# Designing a nanobody against UPF0125 protein F4219_06165

The target is UPF0125 protein F4219_06165, from a Gammaproteobacteria bacterium.

Target sequence: MRVNVVYAVVGQAWEVDLECPTGTRVIEAVELALEENEFKEVELKGEETFAVWNEVVRRSHVLQDGDRLEILRDLVVSPMERRRMYAKLNKPDPD

Starting nanobody, numbered sequentially along the chain: QVQLVESGGGLVQAGGSLRLSCAASGSSSPPLSLGWYRQAPGKQREVVATSVTPLITKYADSVKGRFTISRDNDKNTVDLQMNNLKPEDTADYYCRARPLDDDFSSEVYWGQGTQVTVSS

Predicted starting complex, target first:
Amino acid sequence: MRVNVVYAVVGQAWEVDLECPTGTRVIEAVELALEENEFKEVELKGEETFAVWNEVVRRSHVLQDGDRLEILRDLVVSPMERRRMYAKLNKPDPD
Amino acid sequence: QVQLVESGGGLVQAGGSLRLSCAASGSSSPPLSLGWYRQAPGKQREVVATSVTPLITKYADSVKGRFTISRDNDKNTVDLQMNNLKPEDTADYYCRARPLDDDFSSEVYWGQGTQVTVSS
């Protein structure tokens, strides 16, 4: 199963392609990505938003073949768009 | 909190083999991603092999086919079998654990390291 992982901050992004087993979750794919040379300088702070194809997902979300997983920090999502994303997950905005 | 103790390092001639072992002690929850890293003098620390789960493993390109990571859940250990060793494999080898919880922010645990020297 192939997954593309992107870590993005304002003005900079890192990207890696992973080969991982079917049934791999976001939490596991992020750990694999952090081990890649492309992500050597990446250090997560615990405040990041995870999205698949521009929709916010939980860390327990199971990935599909060809998914693009985005790890977002410091990027602006409008307050209205953020509220819509969390409403789809039946969860309040984390802050 | 997790404590990690490495063993198995030493001096070996090129072409030889060593087996490193890492024992993890402390809380058994949540599950751990366990891995081996190395740092040669004057170089950055680099990943050698990771066992994210017992079924999800990954190797650095430079060690594929020569090194094998394995886990023993009953002993709570992760081992690195190193075959066909080269002088370039000379480094301090570190065990690393990261809990697979929903917070990646700060809970990476390191062992104190074990020295591997490969002479030509």

All structures here are computed, as is every judgment that a change strengthens, weakens or preserves binding; nothing is measured.

## Round 1: P31L

Per the model, P31L in the binder's CDR1 probably impairs recognition of the target. Leucine frees the backbone from proline's ring, but neither the starting design nor the variant docks reliably, so there are no contacts to explain the loss. The starting design remains the incumbent.

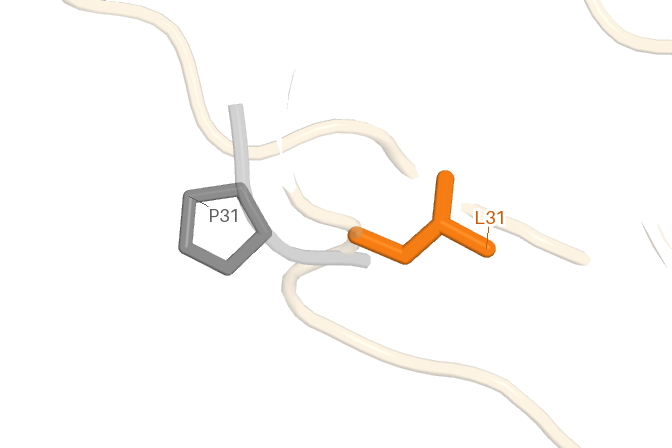
P31L with the old binder superposed on the new pose and no target residue near enough to draw; close-ups show old side chains in gray, new ones in orange and target residues in blue. Only one of the repeated predictions is pictured each time, with dashes for its possible hydrogen bonds; a bond that most other predictions lack is treated as absent in the text.

## Round 2: D101M and F104I

When you put D101M and F104I into CDR3, predicted affinity falls. The pair removes a negative charge and an aromatic ring in favor of aliphatic side chains. Docking is still uncertain, so I can't assign the loss to either replacement, and both are dropped.

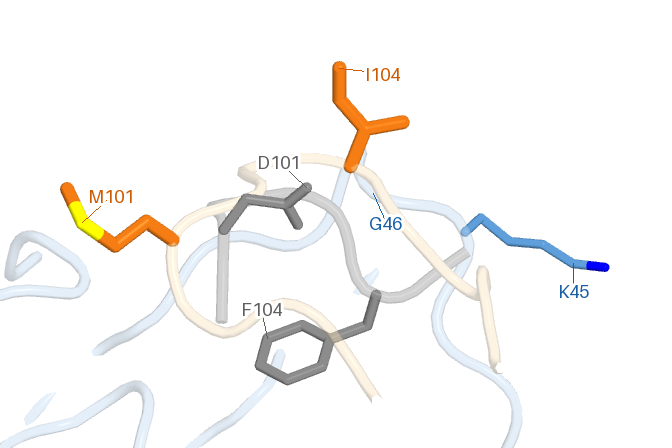
D101M and F104I with target K45 and G46, the old binder superposed on the new pose.

## Round 3: L55G

The L55G variant is predicted to bind far more tightly than the incumbent, and takes its place. We now have a credible pose, although G55 itself, in CDR2, makes no consistent contact with the target. The benefit is presumably indirect: glycine may allow a turn that leucine disfavors, or simply clear an obstructing side chain.

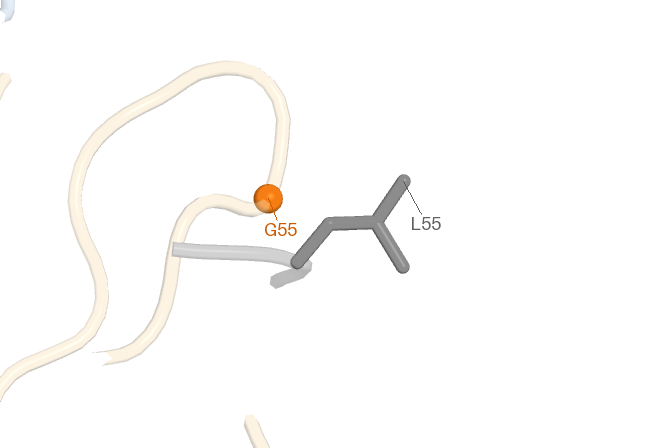
L55G, with no target residue near enough to draw.

## Round 4: R98K and D102W

Following R98K and D102W, both in CDR3, the target is expected to be bound far worse than by the incumbent. R98 lies against target E31 and forms a salt bridge with it, while D102 rests on target R59 and shares a backbone hydrogen bond with it. The variant has no dependable pose. Either the loss of arginine's broad guanidinium group or tryptophan's bulk could be responsible, and neither replacement is kept.

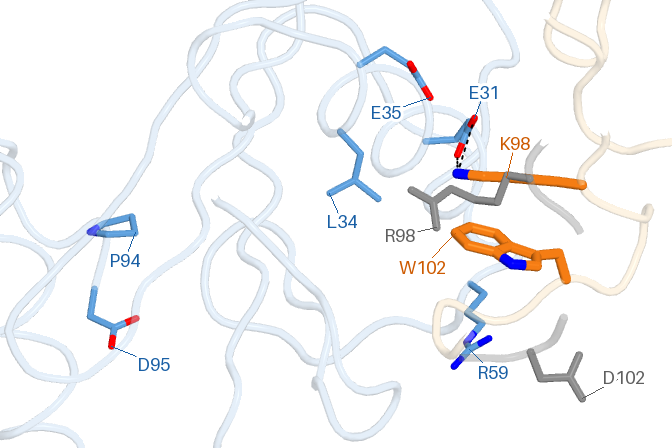
R98K and D102W with target E31, L34, E35 and R59.

## Round 5: P31L and S105G

For the variant with P31L and S105G, predicted affinity is higher, so both go forward. Binder position 31 has no stable contact either way, and CDR3 position 105 only grazes the target's L44–G46 loop as serine or glycine. Elsewhere, binder L100 gains a backbone hydrogen bond to target R59, and binder V52 leaves target L32. CDR3 may be settling differently, but P31L's earlier loss came on another background, so we can't simply credit the glycine.

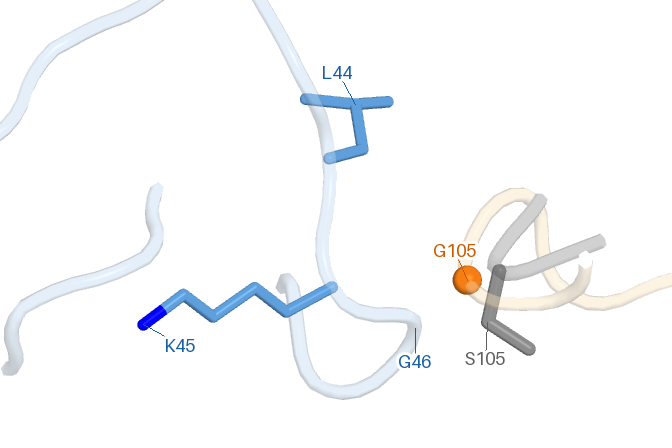
S105G with target L44, K45 and G46.

## Round 6: L32I and G105A

With L32I and G105A introduced, predicted affinity drops sharply. In the incumbent, the binder's L32, in CDR1, sits against I27 and E31 on the target helix, and G105 skims the L44–G46 loop. The variant no longer docks convincingly. Moving a branch toward the backbone or adding a methyl group might each disturb a close fit; both are discarded.

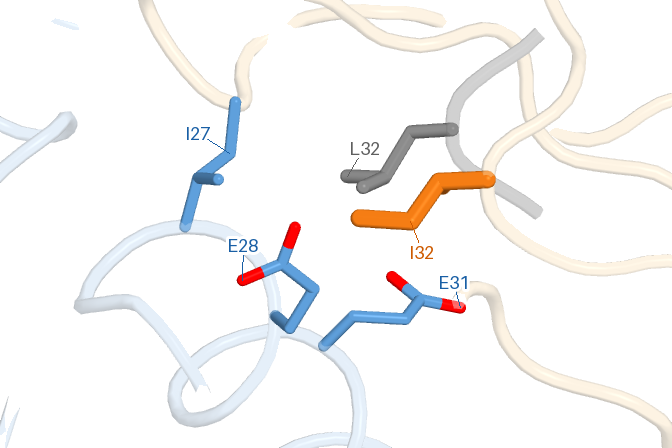
L32I with target I27, E28 and E31.

## Round 7: G105I

Per the model, G105I probably impairs recognition severely, and glycine stays. Isoleucine does pack against target L44, binder V52 returns to target L32, and binder D103 gains a backbone hydrogen bond to target R59. But D103 leaves target G46, and hydrogen bonds are lost from binder L100 to R59 and from framework Y37 to target E35. I infer that the bulky side chain buys its hydrophobic contact by shifting the binder.

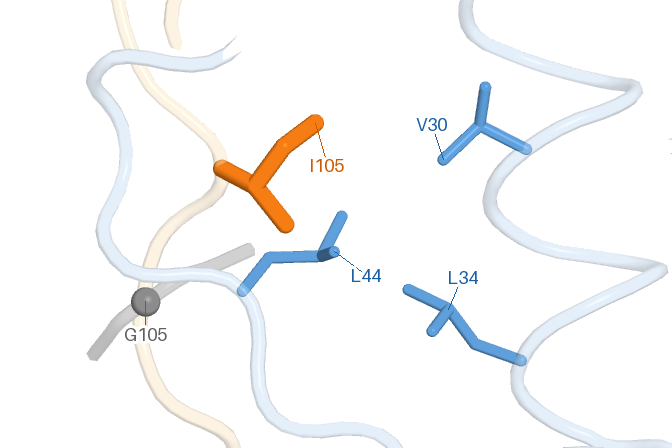
G105I with target V30, L34 and L44, the old binder superposed on the new pose.

## Round 8: I56R

When you put I56R into CDR2, predicted affinity falls steeply and the pose becomes unreliable. I56 nestles among target P21, T24, E28 and L32, where a loop meets the helix. Arginine might seem a partner for E28, but the patch is largely nonpolar and probably suits a compact hydrophobic group better. Isoleucine is retained.

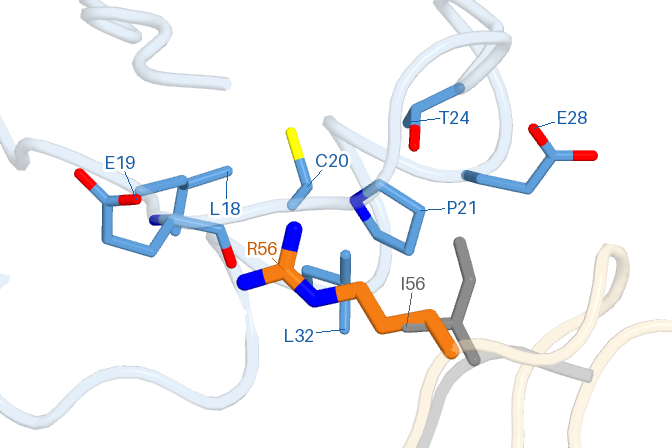
I56R with target P21, T24, E28 and L32, the variant superposed on the earlier pose.

## Round 9: T53R and P54K

The variant with T53R and P54K in CDR2 is predicted to bind about as tightly as the incumbent, which stays. Originally T53 brushes target E28 and P54 packs against it. Now R53 does that packing, both new positive charges lie near target R25, and binder V52 loses target E31. Attraction to the acidic helix may roughly cancel repulsion from R25.

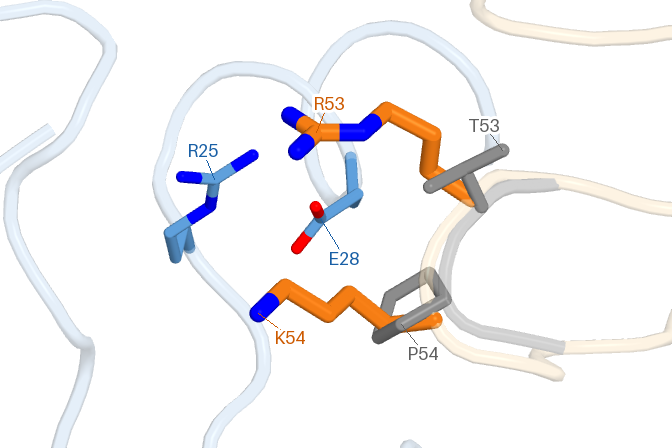
T53R and P54K with target R25 and E28.

## Round 10: L100P and D103H

Following L100P and D103H in CDR3, the target should be bound far worse, according to the model. H103 keeps the aspartate's contact with target G46 and adds a hydrogen bond to target R59, but P100 loses leucine's backbone bond to R59. Binder L32 also leaves target E31, and binder Y37 loses its hydrogen bond to target E35. Proline may distort the loop, though it isn't tested alone. Neither replacement is kept.

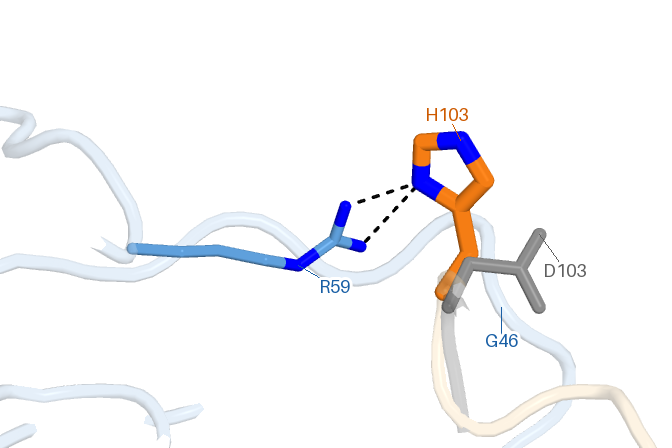
D103H with target G46 and R59.

## Round 11: R96G and D103Y

For the variant with R96G and D103Y in CDR3, predicted affinity is far lower, and no trustworthy pose emerges. R96 forms salt bridges with target E31 and E35, which glycine cannot supply, while tyrosine adds bulk where D103 meets target G46. I suspect the missing charge, but this pair can't establish that. The incumbent stands.

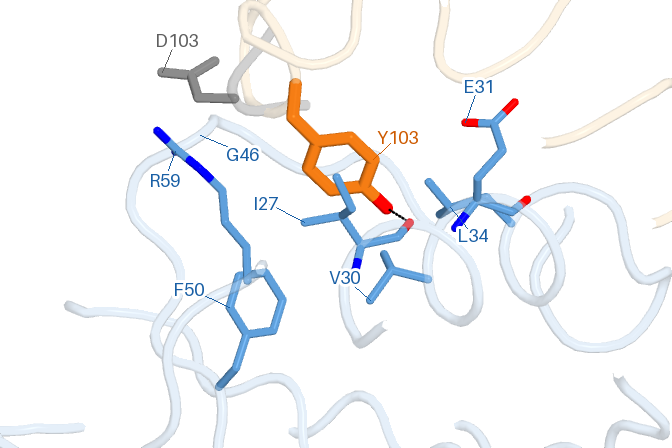
D103Y with target residues including I27, G46, F50 and R59.

## Round 12: P54G and E107D

With P54G and E107D introduced, predicted affinity rises, giving a new incumbent. G54 only grazes target E28, where proline packed, and CDR3 position 107 has no persistent contact as either acid. The gains are elsewhere: binder T53 hydrogen-bonds to E28, binder K58 hydrogen-bonds to the backbone of target L32, and binder Y37 packs against target E35. Binder V52 loses target E31. A more flexible CDR2 could explain this, but the replacements aren't separated.

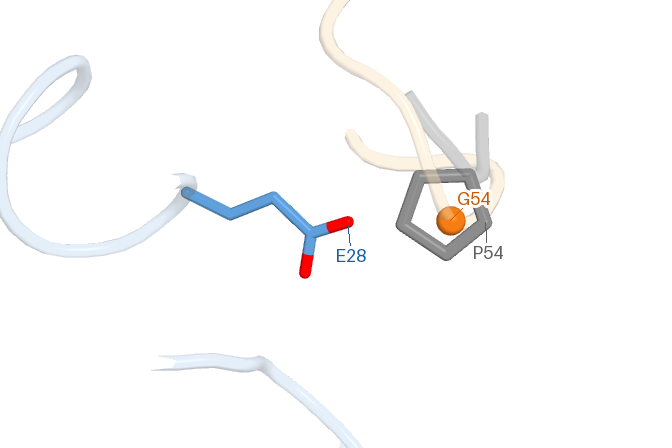
P54G with target E28.

## Round 13: R98F and L100V

Per the model, R98F with L100V probably impairs recognition badly. Phenylalanine cannot reproduce R98's salt bridge to target E31, and β-branched valine may alter the backbone through which L100 bonds to target R59. With no credible pose for the variant, both explanations remain conjecture, and the pair is dropped.

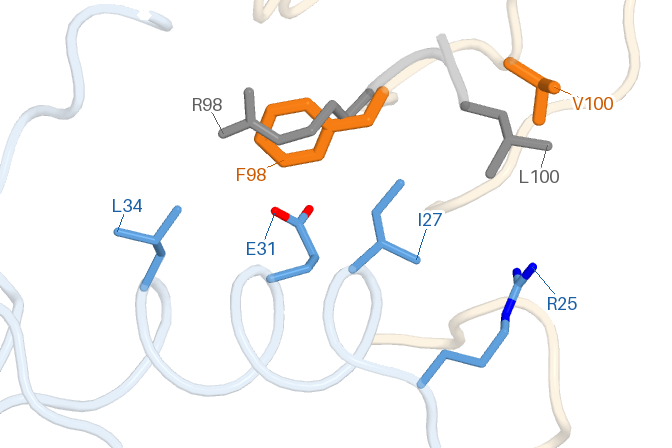
R98F and L100V with target R25, I27, E31 and L34, the variant superposed on the earlier pose.

## Round 14: T53S and F104Y

When you put T53S and F104Y into the binder, predicted affinity falls, so neither is adopted. Serine preserves threonine's hydrogen bond to target E28. F104, in CDR3, occupies a mostly hydrophobic pocket lined by target I27, V30, E31, L34, L44 and F50; tyrosine loses E31 and F50. Binder V52 regains E31, while binder Y37 stops packing against target E35. The contacts point toward the tyrosine, without isolating it.

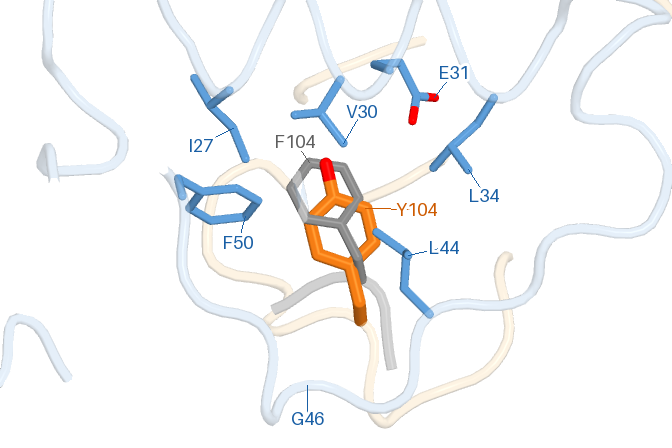
F104Y with target I27, V30, E31, L34, L44 and F50.

## Round 15: R98K and D102I

The variant with R98K and D102I is predicted to bind far less tightly, and is set aside. K98 keeps the salt bridge to target E31 but not arginine's packing, and I102 keeps the backbone bond to target R59. Binder F104 exchanges contact with E31 for R59, binder L100 loses its bond to R59, and binder Y37 no longer packs against target E35. Preserving the charge at 98 apparently isn't enough when the neighboring acid also goes.

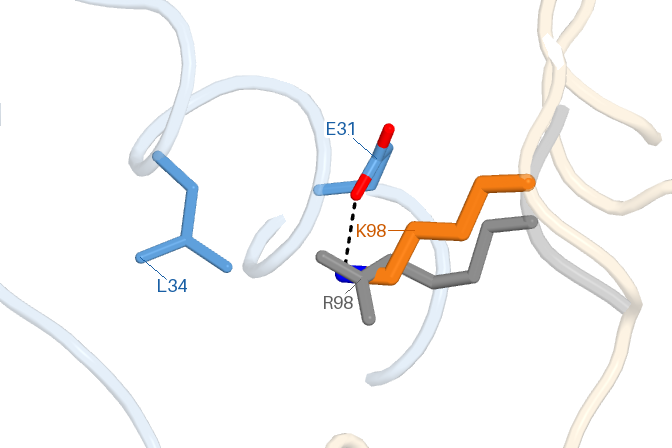
R98K with target E31 and L34.

## Round 16: F104Y

Following F104Y alone, the target is expected to be bound worse than by the incumbent. Tyrosine gains a hydrogen bond to the backbone of target I27 and retains most of the pocket, including F50. However, it again loses target E31, and binder D103 leaves target G46. The new bond probably doesn't repay the cost of fitting a hydroxyl into greasy surroundings. Phenylalanine stays.

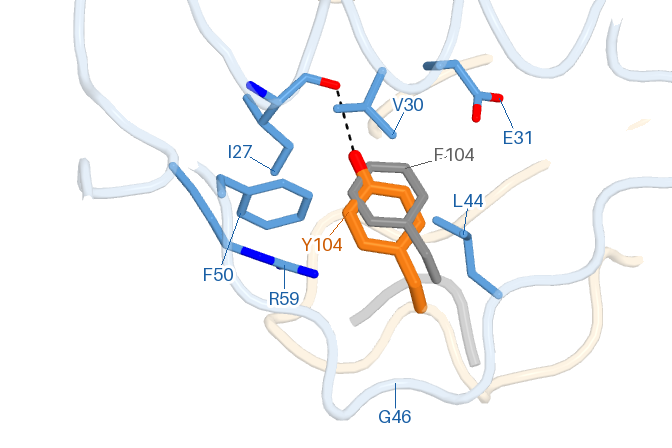
F104Y with target I27, V30, E31, L44, G46 and F50.

## Round 17: K58R

For the K58R variant, predicted affinity is similar, and the incumbent keeps its lysine. Both side chains, at this CDR2 position, pack against target L32 and form a salt bridge with target E36. Arginine gives up the hydrogen bond to L32's backbone and the packing on E36, suggesting that a long, positive side chain matters more than those details.

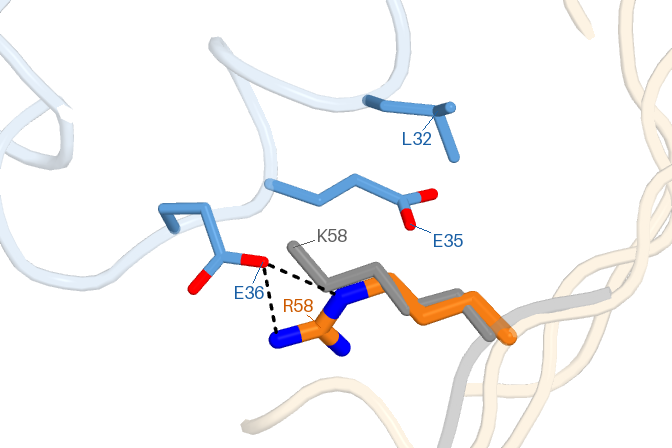
K58R with target L32, E35 and E36.

## Round 18: R96I

With R96I introduced, predicted affinity drops heavily and the docking is no longer reliable. Isoleucine cannot replace the salt bridges to target E31 and E35, which lie a helical turn apart. This replacement isolates the position, supporting the idea that the paired acids need a positive partner. R96 remains.

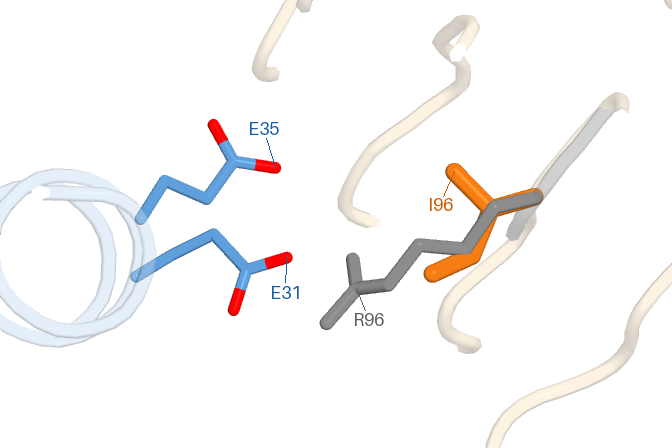
R96I with target E31 and E35, the variant superposed on the earlier pose.

## Round 19: L32R

Per the model, L32R in the binder probably damages recognition severely, and it is rejected. Leucine covers target I27 and E31, whereas the arginine variant finds no convincing pose. Although E31 is acidic, binder R96 and R98 already engage it, so another cation may crowd them while sacrificing the nonpolar contact with I27.

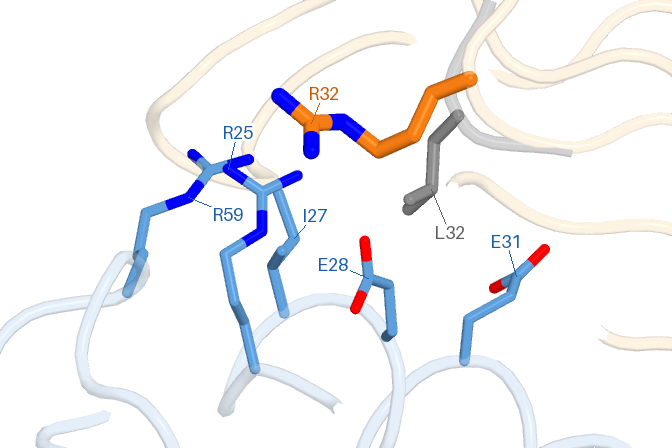
L32R with target R25, I27, E28, E31 and R59, the variant superposed on the earlier pose.

## The final design and what the target wants

The best design is the round 12 incumbent, carrying P31L, P54G, L55G, S105G and E107D. It has a confidently modelled interface and is predicted to bind far better than the start.

Final sequence: QVQLVESGGGLVQAGGSLRLSCAASGSSSPLLSLGWYRQAPGKQREVVATSVTGGITKYADSVKGRFTISRDNDKNTVDLQMNNLKPEDTADYYCRARPLDDDFGSDVYWGQGTQVTVSS

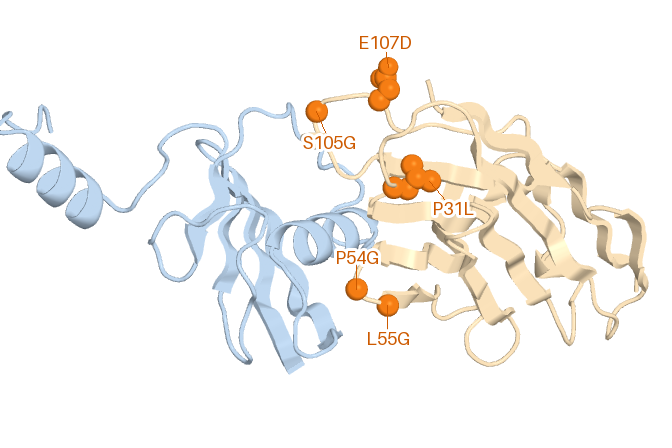
The final complex, with the target in pale blue, the binder in pale orange and side chains that differ from the start as orange spheres.

None of the retained replacements makes a substantial contact itself, so they probably help other residues reach the target's acidic helix. There, the predictions favor arginine at binder 96, spanning target E31 and E35. They also favor keeping R98 against E31, though it was only replaced alongside other residues. Lysine or arginine serves at binder 58, opposite target E36. Hydrogen bonds complete this face: binder S33 to E31, Y37 and T50 to E35, and T53 to E28.

The nonpolar sites favor phenylalanine at binder 104, in the pocket between the helix and target L44 and F50, isoleucine at 56 by target P21 and L32, and leucine at 32 against target I27. Binder L100 and D102 hold target R59 through backbone hydrogen bonds, and the best design has glycine at 54, 55 and 105.

The predictions argue against stripping the charge from binder 96, adding a hydroxyl at 104 or putting a bulky residue at 105. They also argue against arginine at binder 32 or 56: acidic as this helix is, those positions appear to need hydrophobic side chains.